Scientist: What surface of the target does this nanobody cover?

Colleague: It covers a patch of serine acetyltransferase from Pseudomonadota that is mostly loops, with a little helix. The structures and binding effects are all computed rather than measured, so they may be mistaken.

Scientist: Here is the target sequence: MAPVLLYRFGSITSNFKIYPLGSLFSLLNRLLFGIEISRFCKIGPGLCIPHPMGVIIGANSIGSNCIIFQGVTIGSKEIDFPVIRKLRPTIGNNVVIGAGAKILGGIYIADDTTIGANAVVTRDILEGGFTYVGIPATRLENND

And here is the starting nanobody: EVQLVESGGGLVQAGGSLRLSCVASGIDIEDTAVAWYRQPPGNERDWVATIKDDRTAYADSVKGRFTVSRDNAKNTLYLQMNSLEPEDTATYYCWDYYDMIWGQGTLVTVSS

This is the structural model for those sequences.
């Protein structure tokens, strides 16, 4: 909860062209909580990060009511300075991302997707409501 | 400023067809994932269909009846709705996942 508030303050400072202050909020997040959130990532309401340690969020956007556990990396496969949005993930609504998962590249993750712990997702998930696990991540077959 | 403007809604009889349009400005829809959602009267918004990089996905309730497409030259997202049922009655919205922007919606009413 607190790391998301620091992110939102950093985002606000960018909107008002107070860039040095925004960088300070990002630094405080790293020092206090062990989390890195791109200030250019758009994050919807209700994001919950129960254990922020080791979380790196370099997505284009994250929808509403998502849950991201510790050690999750969301970002491009390559260094993109300046930010190249085609190289970064886009996360839908109500997505749960299990501890240690890696979501990499210019991919889209559909609403209501569950990503299992330590899964590596490098391909689009366009149909929601399913759980993906493994390296590389594949859909679990679950009829019940 | 990113804007999405839906159109094409109206009253149609069950079994009929309707095509919705969503014109985008301020962003190229080719560069993002865009989707249709619908909100039935008195209910929450439900996902309908998504398109990204010429790949498409559909909710189970509309598979085989609805087709999402886009025209990149016109920066327009389409939803072709066939074999309409009264349960398809809703306000239909387009959504830009990158910018997290909704359109204003267009009402579709399917009479029995």

Numbering runs sequentially along each chain, with no antibody scheme. Each design is built on and compared with the best so far, the reference. How would you classify T50L/R55E: enhancing, neutral or detrimental?

Colleague: Detrimental, by prediction, so the start remains the reference. In the binder's CDR2, Thr50 grazes target Tyr108, and Arg55 forms a salt bridge with target Asp124. The mutant has no reliable modelled pose. Placing a negative charge near Asp124 could be the trouble, but the two mutations can't be separated.

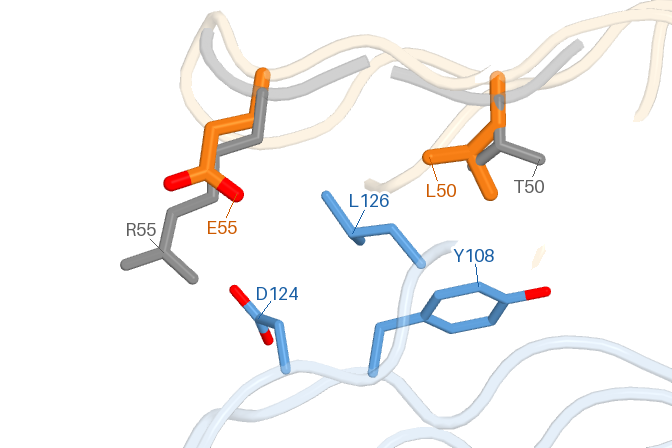
T50L/R55E near target Tyr108, Asp124 and Leu126, with old side chains gray, new ones orange and target residues blue. Each close-up shows one of several predicted models, with close polar atoms joined by dashes; only those that persist from model to model count as bonds in the text.

Scientist: I27S/Y97H: keep or toss, binding-wise?

Colleague: Keep; predicted binding improves, and this becomes the reference. In CDR1, Ile27 only brushes target Arg85, and serine makes no lasting contact. In CDR3, His97 does what tyrosine does: it lies against target Tyr108, hydrogen-bonds to it, and makes a backbone hydrogen bond to target Ser61. These contacts don't explain the gain or show which mutation supplies it.

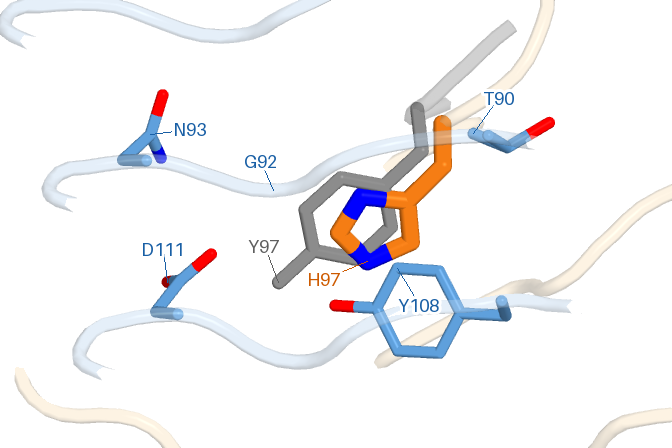
Y97H beside target Thr90, Tyr108 and Asp111.

Scientist: Can M100L be regarded as beneficial for engaging the target?

Colleague: No, it is predicted to be inconsequential, and the reference stays. Met100 in CDR3 rests against target Lys42, Ser61 and Ile62, while leucine trades Ile62 for Ile43. One medium-sized hydrophobic side chain seems to stand in for another.

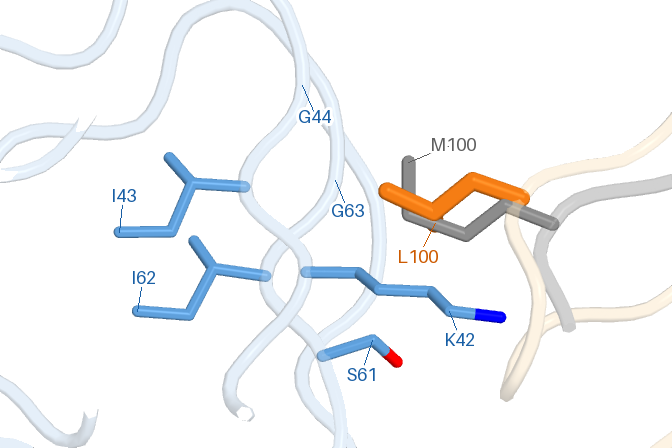
M100L among target Lys42, Ile43, Ser61 and Ile62.

Scientist: Assuming D31A/Y98Q were built, would it beat the reference?

Colleague: Probably not; they'd be even in the predictions, so neither mutation is kept. Alanine in CDR1 gives up Asp31's packing and salt bridge with target Lys86. In CDR3, Tyr98 leans on target Arg85, whereas glutamine touches both Arg85 and Asn60, with a hydrogen bond to Asn60 and a backbone one to Arg85. A loss and a gain may cancel, or both may be small.

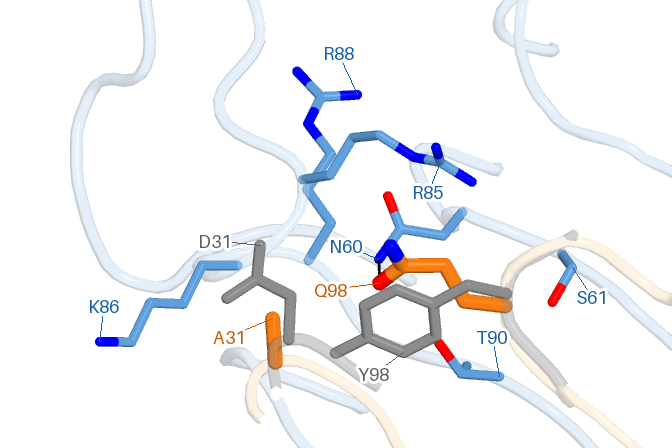
D31A/Y98Q near target Asn60, Arg85 and Lys86.

Scientist: Weaker or stronger: the binder with D99E?

Colleague: Neither, as modelled, so Asp99 stays. This CDR3 aspartate forms salt bridges with target Lys42 and Arg85. The longer glutamate pairs only with Lys42, but preserving the negative charge may be enough.

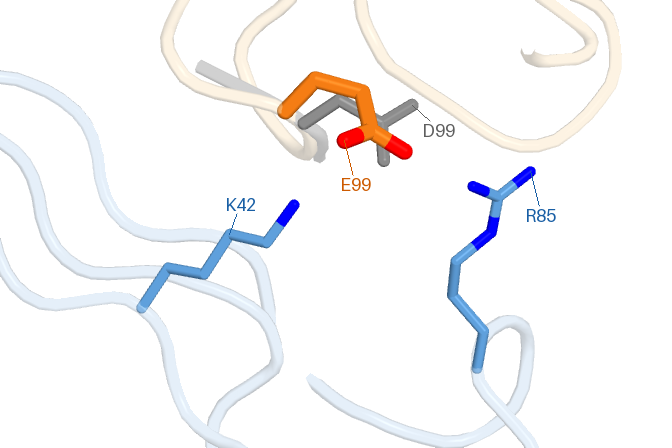
D99E with target Lys42 and Arg85.

Scientist: Is the effect of A33V on affinity enhancing, neutral or detrimental?

Colleague: Enhancing, by prediction, and Val33 joins the reference. Both alanine and valine at this CDR1 position touch target Tyr108, but valine's branched hydrocarbon probably fills the space beside the ring better. An unfavorable approach between binder Asp53 and target Asp124 also disappears.

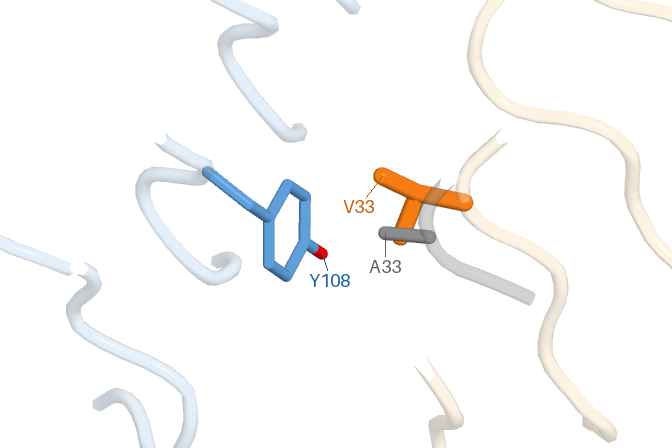
A33V beside target Tyr108.

Scientist: Would you keep or toss A57L/H97W?

Colleague: Toss; predicted binding worsens. In CDR2, Ala57 touches target Leu126, and leucine reaches Tyr108 too. Binder Trp97 keeps the backbone bond to target Ser61 and spreads over Gly63, Thr90, Gly92, Asn93 and Tyr108, but loses histidine's hydrogen bond to Tyr108. Salt bridges from binder Lys63 to target Glu127 and binder Asp99 to target Lys42 also go. The added bulk may shift the binder at the expense of those polar contacts.

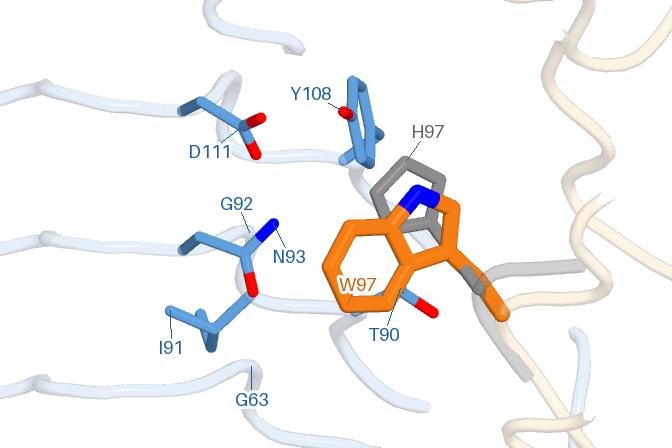
H97W among target Gly63, Thr90, Gly92, Asn93 and Tyr108.

Scientist: Does D99W/M100Y count as beneficial?

Colleague: No, it is predicted to be strongly detrimental, and the reference stands. Tryptophan replaces Asp99's salt bridge to target Lys42 with packing against Arg85. Binder Met100 nestles among target Lys42, Ile43, Ser61, Ile62 and Gly63, while tyrosine touches just Lys42 and Gly44, hydrogen-bonding to the latter's backbone. The lost charge and the poorer fit could each contribute.

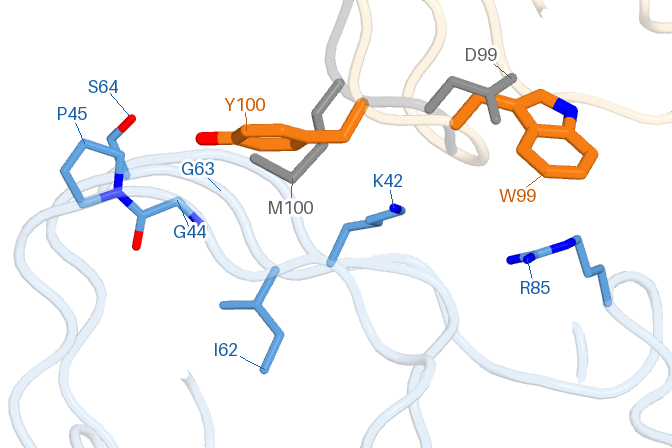
D99W/M100Y near target Lys42, Gly44, Ile62 and Arg85.

Scientist: If T56A/H97E were built, would it outbind the reference?

Colleague: Probably not; it is expected to fall far short, so it is dropped. CDR2 position 56 only skims target Leu126 with either residue. Binder Glu97 retains histidine's contacts but brings a negative charge close to target Asp111, and binder Asp53 again approaches target Asp124. Repulsion is a plausible cause, despite the preserved hydrogen bonds.

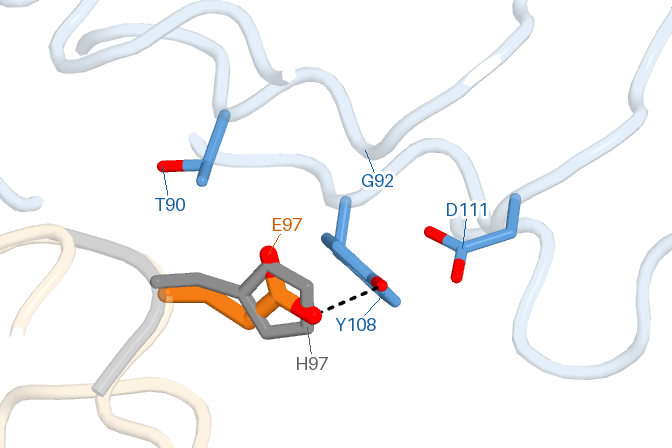
H97E beside target Tyr108 and Asp111.

Scientist: Is the binder weaker or stronger with D31G?

Colleague: Neither, by prediction, so Asp31 remains. In this reference it hardly reaches target Lys86, and the same goes for glycine, so there seems little to lose. Binder Tyr98 gains a backbone hydrogen bond to target Arg85 without evident benefit.

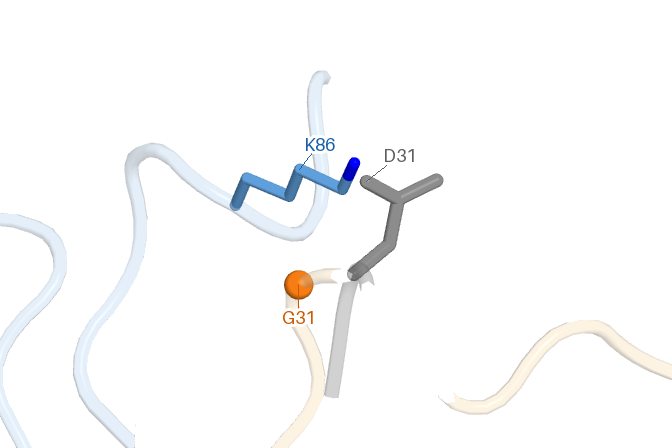
D31G near target Lys86.

Scientist: Classify Y98D/M100L for me: enhancing, neutral or detrimental?

Colleague: Enhancing, as computed, and both mutations enter the reference. Where Tyr98 rests on target Arg85, aspartate makes a backbone hydrogen bond to it and a hydrogen bond to target Asn60. Leu100 keeps methionine's contacts with target Lys42, Ile43 and Ser61, though not Ile62 or Gly63. Binder Asp60 also no longer sits close to target Glu127.

Since M100L alone is neutral on an earlier reference, Y98D is the likelier contributor. Glutamine makes similar bonds in D31A/Y98Q without a net gain, so aspartate's charge near the positive Arg85 may matter.

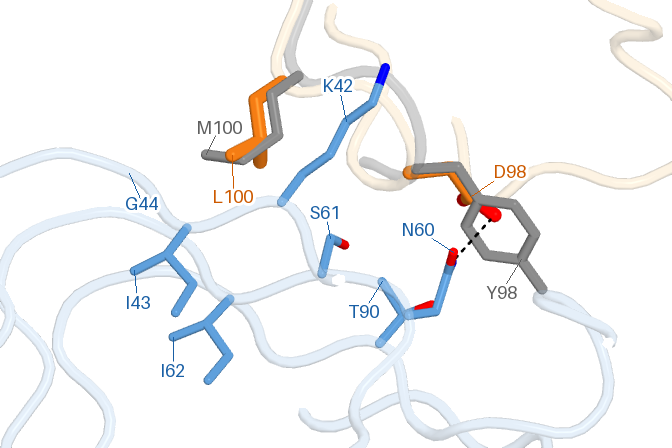
Y98D/M100L among target Lys42, Ile43, Asn60 and Ser61.

Scientist: V33S: keep or toss?

Colleague: Toss; predicted binding worsens sharply. Val33 now sits against target Thr90 and Tyr108, and the smaller, polar serine touches only Tyr108. Binder Lys52 also loses its packing against target Ile107 and Asp124, and binder Asp60 is back near target Glu127. With valine outdoing both alanine and serine, this spot appears to reward some hydrophobic bulk.

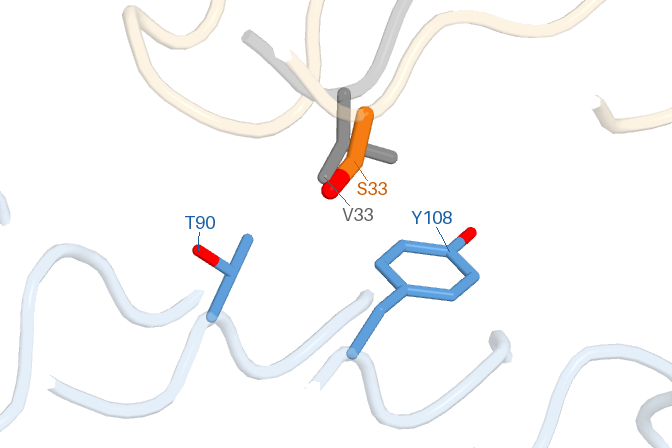
V33S beside target Thr90 and Tyr108.

Scientist: Can R55T/D98Y be considered beneficial?

Colleague: No, it is modelled as detrimental, and the reference is unchanged. Thr55 still touches target Leu126 but lacks arginine's salt bridge to Asp124. Tyr98 exchanges aspartate's hydrogen bonds with target Asn60 and Arg85 for packing, and binder Asp99 loses its bridge to Arg85. Both mutations remove a charge that complements the target, so either could be responsible.

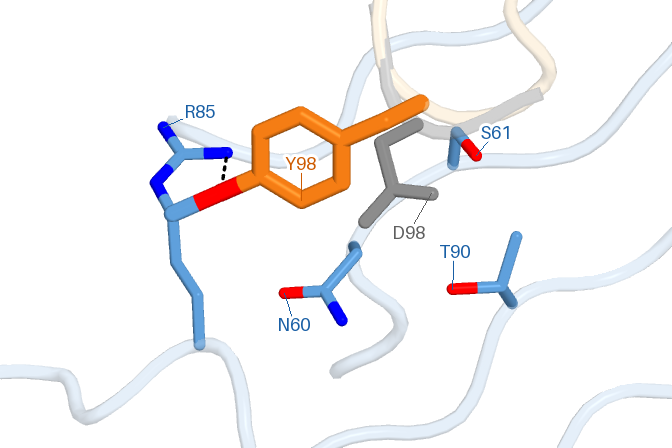
D98Y near target Asn60 and Arg85.

Scientist: Supposing D31M/L100A were built, would it beat the reference?

Colleague: Probably not; it is predicted to fall far behind, and is set aside. Met31 makes fuller contact with target Lys86 than aspartate does, but Ala100 keeps only target Lys42, losing leucine's contacts with Ile43 and Ser61. Binder Asp99 loses its bridge to Lys42, and Asp98's hydrogen bond moves from target Asn60 to Thr90. A new bridge from binder Asp53 to Lys86 doesn't compensate. I suspect alanine is too small to seat CDR3, though that mutation isn't tested alone.

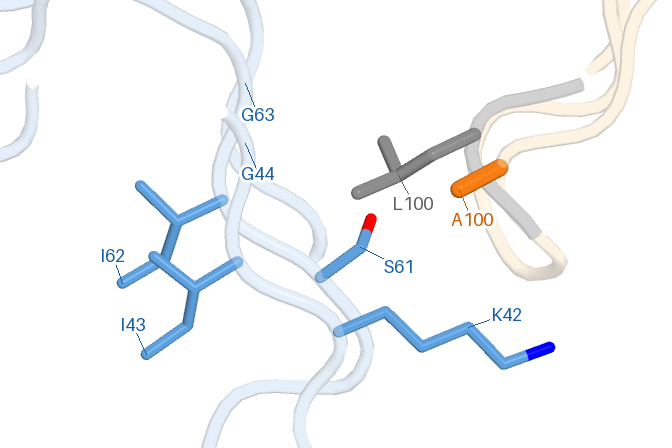
L100A among target Lys42, Ile43 and Ser61.

Scientist: Weaker or stronger: D99E on the current reference?

Colleague: Neither, in the predictions, so Asp99 stays. Both acids bridge to target Lys42 and Arg85 here, and glutamate adds packing against Lys42. Charge again seems to count for more than length.

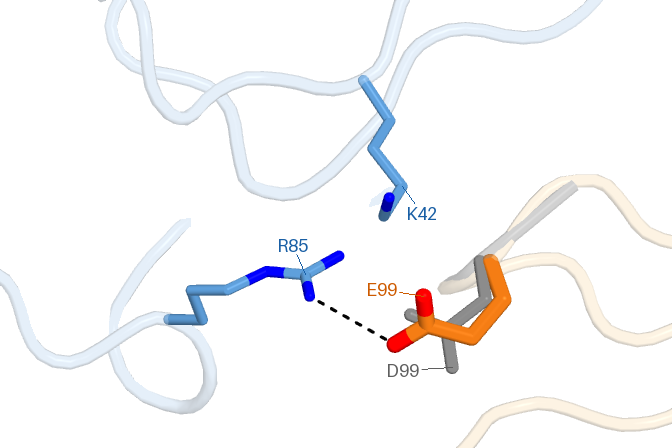
D99E beside target Lys42 and Arg85.

Scientist: And H97Y/D98Y: enhancing, neutral or detrimental?

Colleague: Detrimental, by prediction, so the reference holds. Binder Tyr97 keeps histidine's contacts, adds packing against target Gly92 and Asp111, and hydrogen-bonds to Asp111. Binder Tyr98 lies against target Asn60, Arg85 and Thr90 and retains the backbone bond to Arg85, but lacks aspartate's charge and its bond to Asn60. Those losses may outweigh the extra contact, although the blame can't be assigned to one position.

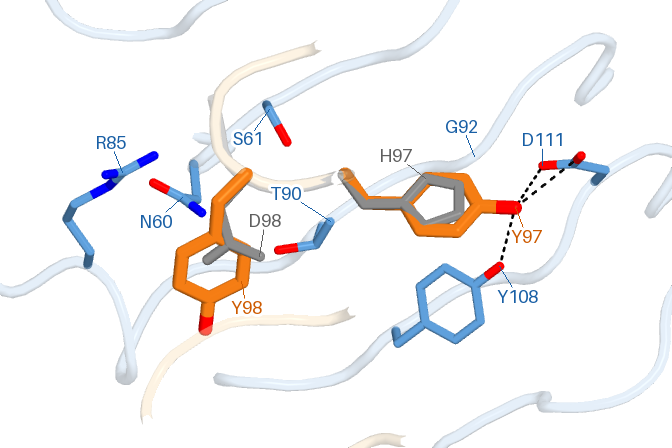
H97Y/D98Y near target Asn60, Arg85, Tyr108 and Asp111.

Scientist: Which design is best overall?

Colleague: The one carrying I27S/A33V/Y97H/Y98D/M100L. It is predicted to bind far better than the start, with a confidently modelled interface. Its sequence is: EVQLVESGGGLVQAGGSLRLSCVASGSDIEDTVVAWYRQPPGNERDWVATIKDDRTAYADSVKGRFTVSRDNAKNTLYLQMNSLEPEDTATYYCWDHDDLIWGQGTLVTVSS

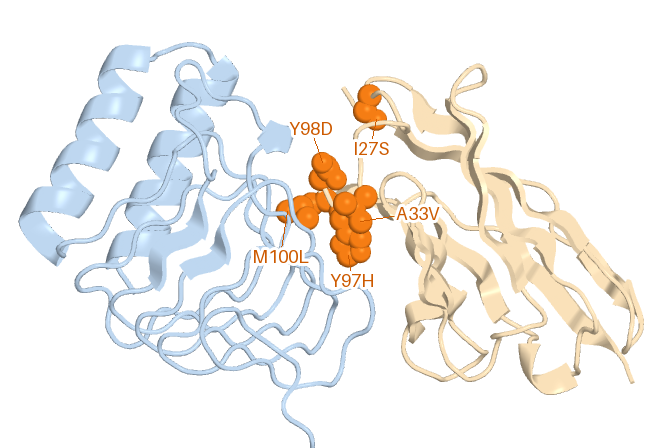
The final complex, with the target pale blue, the binder pale orange and the side chains that differ from the start as orange spheres.

Scientist: So what does this target want from a binder?

Colleague: The predictions favor compact packing flanked by complementary charges. Around target Tyr108, they favor valine at binder position 33 and histidine at 97, alongside Thr50 and Lys52. Binder position 100 suits a medium hydrophobic side chain, leucine or methionine, against target Lys42, Ile43 and Ser61. Toward target Asn60, Arg85 and Lys42, they favor aspartate at 98 and either acid at 99. The best design also meets the target's acids, with binder Lys52 and Arg55 at Asp124, binder Lys63 at Glu127, and binder Tyr37 hydrogen-bonding to Asp111, though of these only Arg55 is ever varied. Binder position 31 appears to contribute little.

The predictions argue against serine at 33. Less certainly, because the evidence comes from paired mutations, they also disfavor glutamate or tryptophan at 97, returning to tyrosine at 98, alanine or tyrosine at 100, and giving up the positive charge at 55 or the negative one at 99. On this surface, they give little reason to trade a salt bridge or hydrogen bond for the extra contact of a large aromatic side chain.